How does a protein grip a surface that mixes greasy patches with charged side chains? The greasy parts favor close packing, while charges need partners to replace the water they lose. This is the problem posed by a mostly helical site on an amidohydrolase-related domain-containing protein from Austwickia sp. All structures and binding effects here are computed predictions, not laboratory measurements.

Target: MNGYVLNDRAVVNAYGLIEDKRFVVGTDWDSSHPTPADQAAFLEAHSWDTFALWHLAVDEGAAEETMARHQFAVGDFTRVHRSALVRCVERARAGQHHVLEEAAQELLHRLDTKAGIDLGK

Starting nanobody: QVQLVESGGGLVQAGGSLRLSCAASGSTSSLSSMGWYRQAPGKERELVAAIFIRLGLTYYADSVKGRFTISRDNAKNTVYLQMNSLKPEDTAVYYCAALNLSVSKTYWGQGTQVTVSS

Modelled complex:
Amino acid sequence: MNGYVLNDRAVVNAYGLIEDKRFVVGTDWDSSHPTPADQAAFLEAHSWDTFALWHLAVDEGAAEETMARHQFAVGDFTRVHRSALVRCVERARAGQHHVLEEAAQELLHRLDTKAGIDLGK
Amino acid sequence: QVQLVESGGGLVQAGGSLRLSCAASGSTSSLSSMGWYRQAPGKERELVAAIFIRLGLTYYADSVKGRFTISRDNAKNTVYLQMNSLKPEDTAVYYCAALNLSVSKTYWGQGTQVTVSS
């Protein structure tokens, strides 16, 4: 039983970043995702609330103030990555997390529109 | 097919208020979000506010936070933009938009002019 809950504030935050053109296309998420060291460095400078803004889901089964509690990363703490949103859609779909899937799809669509990636399909 | 009809634009003095309406008709049951964009002369069209219908979330641009409120009539696919404390820089054509995610299609209204005089 996966207790993932949508982080409303992360969705809104990602939308704001996309609207400010603070995103990147053409990256590979496996090689671009923040490492544990990158995440630790971010948490040295920022709160857990700020860390959470970069993740679409909270795993309610994980302990407070742990990295494991925050799932479905959307970027690298600077920009939203299109590849991260694609991974979010894929992961949410595979786990049948319909609310998370829709949130990720809305963000991906908005990013593609803002970037001029219009497939017309 | 979705048709969007905006209303409520006009001329208003700075500090005043206007309420925009957007009525959606047609195949509206699959809309995932609706929102308001604006475009001032010589500027890019920008998102002002959006409602994510099934998610139940709202988004506001920083420039309008605390002054504008987006809302939706739950019985209809009609969204409203309450614009308070209007400033001359809010002057623009305001467009309603609606998104059908299943076909990746955004529908646009024809726009309504809002002019804020000092």
């Amino acid at each position: 039983m996966n207790g993932y809950v949508l982080n409303d504030r992360a969705v809104v935050n990602a939308y704001g970043l996309i609207e400010d053109k603070r995103f990147v296309v053409g990256t590979d998420w496996d090689s671009s995702h923040p490492t544990p060291a990158d995440q630790a460095a971010f948490l040295e400078a920022h709160s857990w609330d700020t860390f959470a803004l970069w993740h679409l889901a909270v795993d309610e089964g994980a302990a407070e103030e742990t990295m494991a509690r925050h799932q479905f990363a959307v970027g690298d703490f600077t920009r939203v990555h299109r590849s991260a949103l694609v991974r979010c859609v894929e992961r949410a779909r595979a786990g049948q997390h319909h609310v998370l899937e829709e949130a990720a799809q809305e963000l991906l669509h908005r990013l593609d529109t803002k970037a001029g990636i219009d497939l017309g399909k | 097919q979705v048709q969007l009809v905006e209303s409520g634009g006009g001329l208003v003095q700075a500090g005043g208020s206007l309420r925009l309406s957007c009525a959606a008709s047609g195949s509206t049951s699959s809309l995932s979000s609706m929102g308001w964009y604006r475009q001032a002369p010589g500027k890019e069209r920008e998102l002002v506010a959006a409602i994510f219908i099934r998610l139940g979330l709202t988004y506001y641009a920083d420039s309008v936070k605390g002054r504008f409120t987006i809302s939706r009539d739950n019985a209809k696919n009609t969204v409203y933009l309450q614009m308070n404390s209007l400033k001359p820089e809010d002057t623009a054509v305001y467009y309603c938009a609606a998104l059908n995610l299943s076909v990746s299609k955004t529908y646009w209204g024809q726009g309504t002019q809002v002019t804020v005089s000092s």

Numbering runs sequentially along each chain, without an antibody scheme. The nanobody's CDR1 loop meets the target's Glu106, CDR2 spreads across Tyr15 and Glu102, and CDR3 lies against His109. Each candidate edits the nanobody and is compared with the baseline, the best design so far.

Imagine a candidate with R54Q and Y59I in CDR2. How would its affinity compare?

Result: Predicted affinity is far lower. Gln54 loses arginine's salt bridge to the target's Glu102, and Ile59 keeps target Tyr15 but trades Gly16 for Val12. The lost charge pair is a plausible cause, though the edits are not separated.

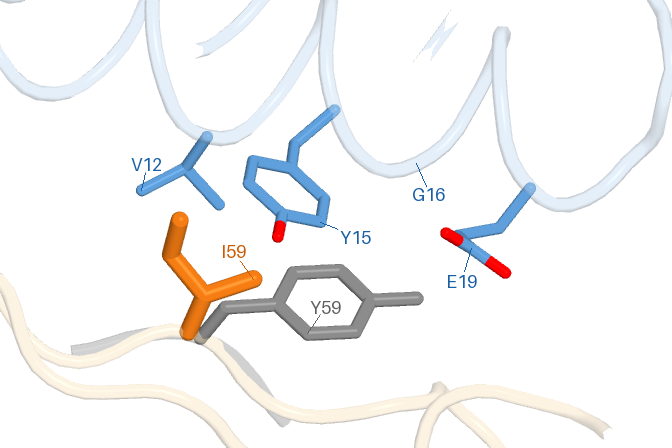
Y59I near target Val12, Tyr15, Gly16 and Glu19, with the old side chain gray, the new orange and the target blue. In every panel, a dashed line is a polar contact in that particular model; only those that persist from model to model count as bonds in the text.

Do S32V and S33E in CDR1, with L55F and L57I in CDR2, make a better binder?

Result: No, a far worse one in the model. Both serines' hydrogen bonds to the target's Glu106 disappear. Glu33 pairs with target Arg110 but probably repels Glu106. Phe55 additionally reaches target Leu6, while Ile57 keeps leucine's contacts.

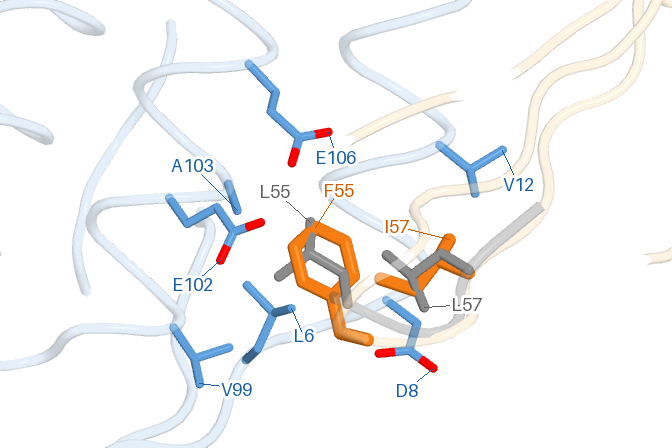
L55F and L57I near target Leu6, Asp8, Val99 and Glu102.

Do S33L, L55Y, Y59A and L101P cost us any binding?

Result: Yes, the predicted loss is large, and no reliable pose emerges. The edits remove the hydroxyl serving target Glu106 and the ring against target Tyr15, and reshape two packing leucines. Any of them could be responsible.

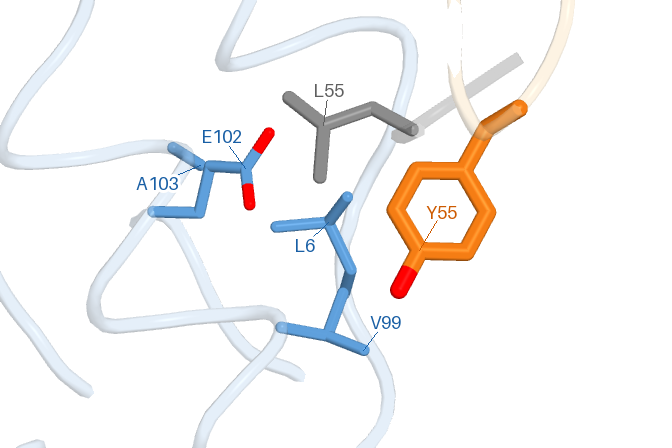
L55Y, overlaid on the earlier pose, near target Leu6, Val99, Glu102 and Ala103.

Is R54W harmful or helpful to the complex?

Result: Very harmful, by prediction. Tryptophan still packs against the target's Glu102 but cannot form a salt bridge. This lone edit suggests that bulk is no substitute for positive charge here.

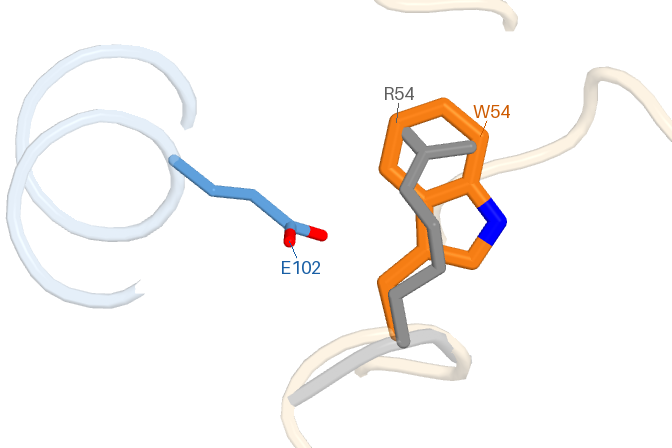
R54W beside target Glu102.

How would affinity compare with T58I in CDR2 and S104T in CDR3?

Result: Computed affinity is roughly unchanged, and the baseline stays. Before and after, position 58 only grazes the target's Val12 and position 104 its His109, so little seems to be at stake.

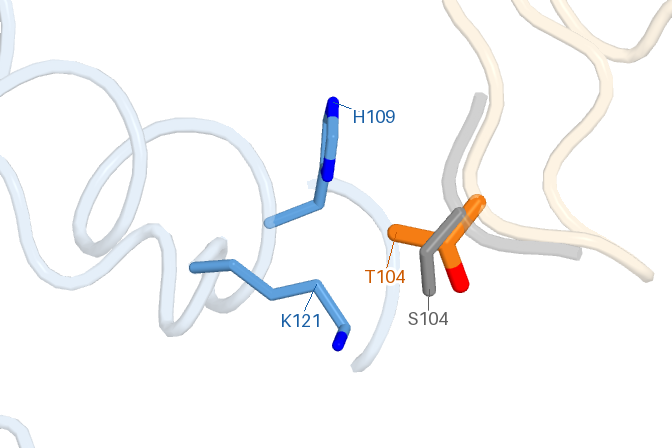
S104T near target His109 and Lys121.

Do L57Y and L99Y improve the binder?

Result: No, it is predicted to be far worse, with no trustworthy pose. In the baseline, Leu57 rests on the target's Asp8 and Val11, and Leu99 on its His109. A larger ring may crowd either spot.

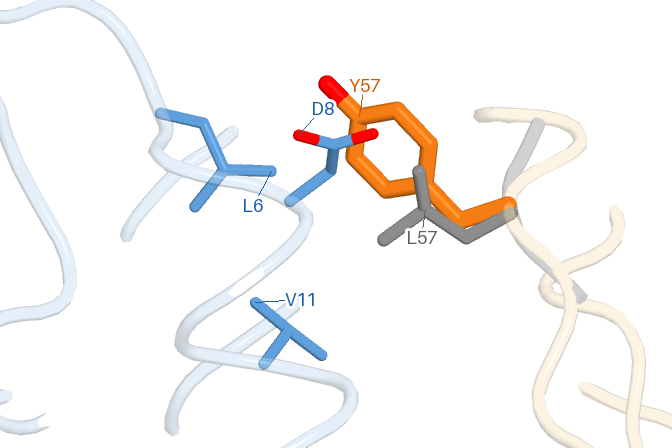
L57Y near target Leu6, Asp8 and Val11.

Is there a binding cost to G56R in CDR2 and S104R in CDR3?

Result: No, predicted binding improves, and both edits enter the baseline. Position 56 still has no steady contact, and Arg104 merely brushes the target's His109 and Leu119. Contacts do not explain the gain, though added positive charge may suit this acidic target.

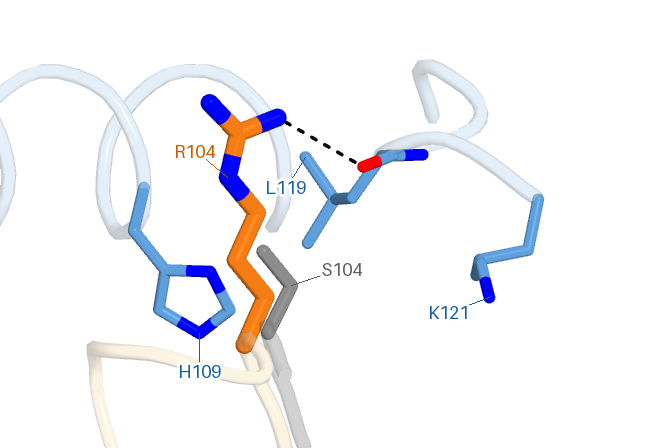
S104R near target His109, Leu119 and Lys121.

Does T106D in CDR3 harm or help?

Result: It helps in the model and is carried forward. In the current baseline, Thr106 only skims the target's His109, whereas aspartate hydrogen-bonds to it. The carboxylate probably makes a firmer partner for the histidine ring.

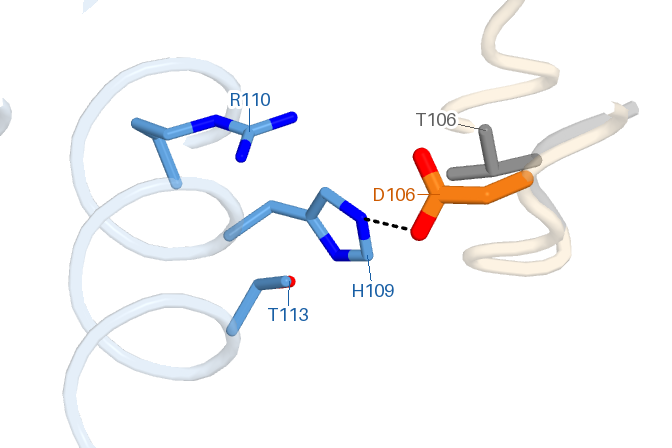
T106D near target His109, Arg110 and Thr113.

Imagine adding S32I, F52W, L55P and R104P. What happens to affinity?

Result: Expected affinity falls sharply, and the pose is uncertain. Ile32 cannot keep serine's hydrogen bond to target Glu106, nor Pro104 the salt bridge to target Asp112 that Arg104 makes in this comparison. Tryptophan may crowd target Tyr15, and prolines may distort the loops.

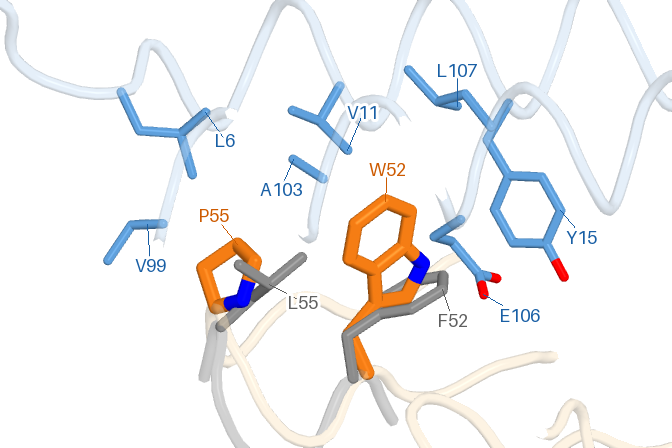
F52W and L55P near target Tyr15, Val99, Ala103 and Glu106.

Does S32L alone make a better binder?

Result: No, a far worse one, as computed. Serine's hydrogen bond to the target's Glu106 gives way to a glancing touch. A new salt bridge from the binder's Asp106 to target Arg110 does not compensate. Every greasy replacement tried here accompanies a large loss, suggesting that the small hydroxyl matters.

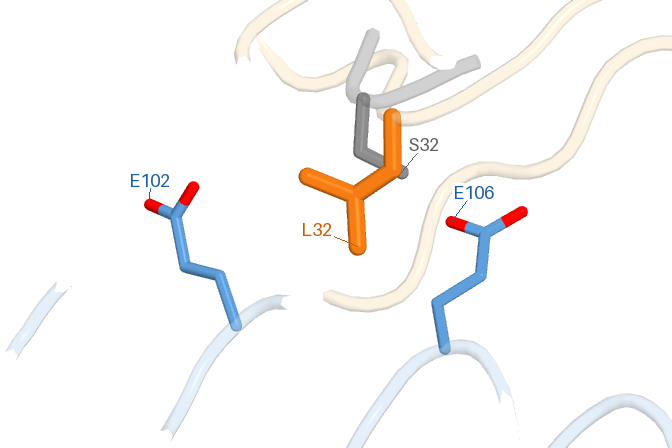
S32L near target Glu102 and Glu106.

Does T28I in CDR1 cost anything?

Result: No, predicted binding holds, and the baseline stays. Neither side chain touches the target steadily, which probably explains the tolerance.

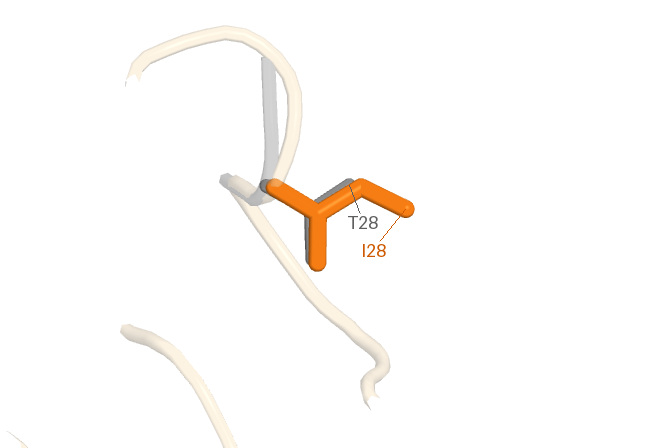
T28I, with no target residue close enough to draw.

Are F52V in CDR2 and L99Q in CDR3 harmful or helpful?

Result: Strongly harmful, the model predicts. Val52 still meets the target's Tyr15 and Glu106, and Gln99 its His109. The partners are unchanged, but a smaller side chain at 52 and a polar one at 99 may pack less well.

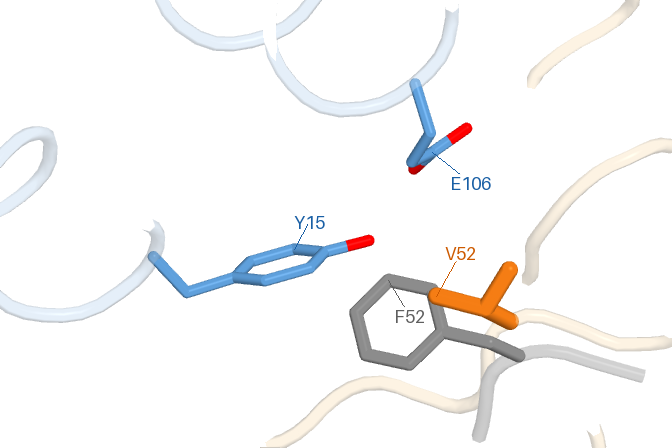
F52V near target Tyr15 and Glu106.

How would a candidate with R54G, L57I, Y59R and R104H compare?

Result: Its predicted affinity is far lower, without a dependable pose. Gly54 cannot pair with target Glu102, and Arg59 removes the ring lying against target Tyr15. Losing Arg54 again accompanies a large drop, though the other edits may contribute.

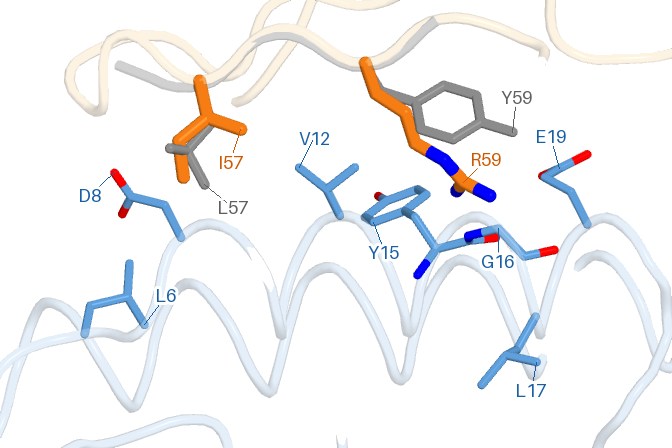
Y59R and L57I, overlaid on the earlier pose, near target Asp8, Tyr15, Gly16 and Glu19.

Does Y59W make a better binder?

Result: No, it is modelled as about the same and is not kept. Tryptophan retains the target's Tyr15 and Gly16 and adds Val12 and Glu19. Either flat ring seems to suit this surface, and extra contact need not mean tighter binding.

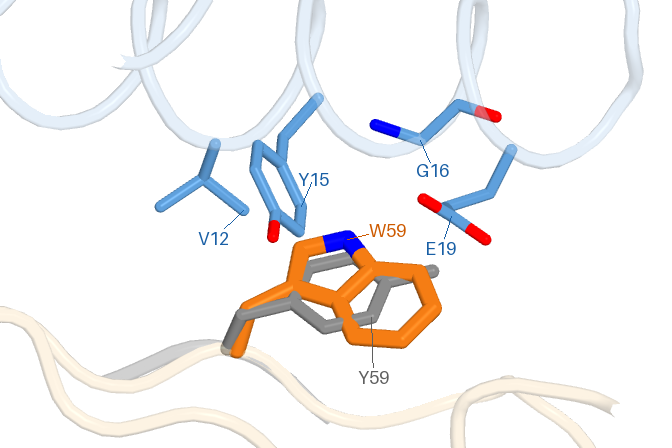
Y59W near target Val12, Tyr15, Gly16 and Glu19.

Do L31F, A50T, L57I and V103I, spread over all three loops, cost any binding?

Result: No, predicted binding rises, and all four join the baseline. Thr50 newly grazes the target's Tyr15, Ile57 keeps its contacts with target Asp8 and Val11, and positions 31 and 103 still lack steady partners. These small changes leave the gain unexplained. L57I also appears in two much poorer candidates, a reminder not to judge an edit by its group.

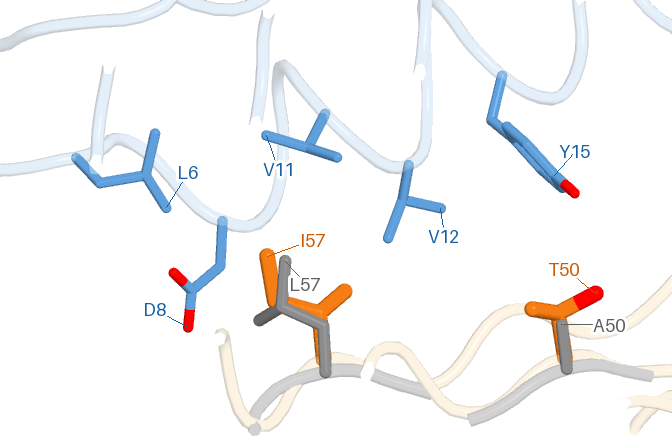
L57I and A50T near target Asp8, Val11, Val12 and Tyr15.

Are F52E, I57P, L101K and D106E harmful or helpful?

Result: Very harmful in the prediction, which finds no convincing pose. Charges replace Phe52 and Leu101, which both pack against the target's Glu106, and Glu52 may repel it. Proline could also bend CDR2, and the longer acid at binder position 106 could miss target His109.

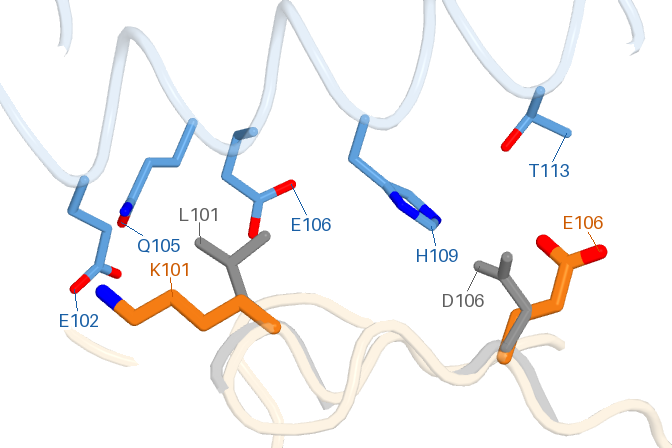
D106E and L101K, overlaid on the earlier pose, near target Gln105, Glu106 and His109.

Imagine the reversions R56G, I57L, R104S and D106T. How would affinity compare?

Result: Predicted affinity is lower, so the baseline stays. Thr106 loses the hydrogen bond to target His109. In the framework, Tyr37 stops packing on target Arg110 and Glu44 loses its salt bridge to target Lys21. The drop agrees with the earlier gains without singling out one edit.

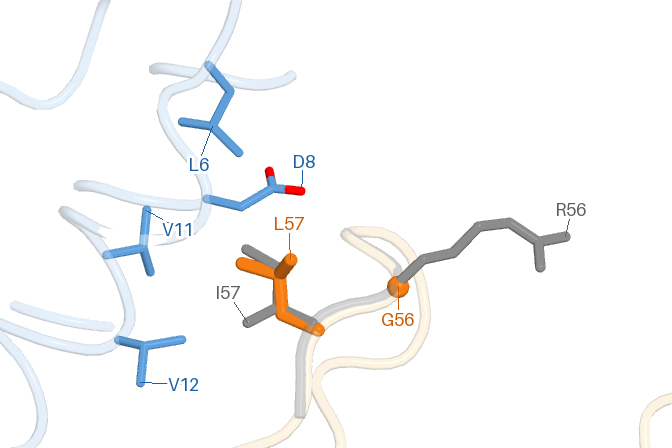
I57L and R56G near target Leu6, Asp8, Val11 and Val12.

The best design carries L31F, A50T, G56R, L57I, V103I, S104R and T106D. It is predicted to bind far better than the start, with a confidently modelled interface.

Final nanobody: QVQLVESGGGLVQAGGSLRLSCAASGSTSSFSSMGWYRQAPGKERELVATIFIRLRITYYADSVKGRFTISRDNAKNTVYLQMNSLKPEDTAVYYCAALNLSIRKDYWGQGTQVTVSS

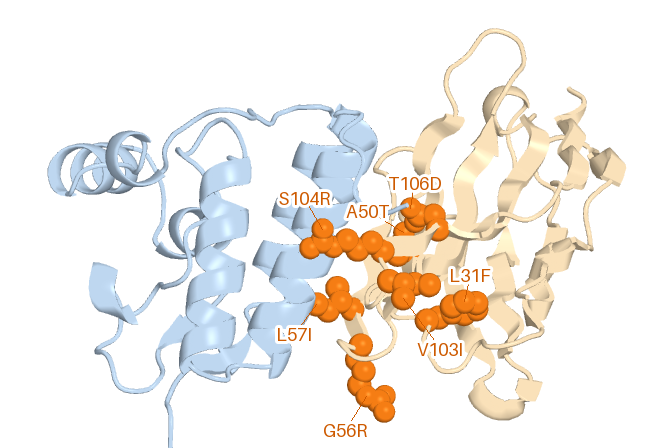
The final complex, with the target pale blue, the binder pale orange and the changed side chains as orange spheres.

What does this target want? The predictions favor specific polar partners: Ser32 and Ser33 for the target's Glu106, Arg54 for its Glu102, and Asp106 for its His109. Single edits support the choices at 32, 54 and 106. The framework's Tyr37 and Glu44, never edited, meet target Arg110 and Lys21.

Around these, the predictions favor Phe52 and a tyrosine or tryptophan at 59 against target Tyr15, beside the framework's Leu47. Medium aliphatic side chains appear to suit 55, 57, 99 and 101, though that evidence comes from combined edits. Peripheral positions such as 28 and 58 look tolerant. The predictions argue against greasy replacements for the serines, an uncharged residue at 54 and, less certainly, prolines or charges at the packing positions.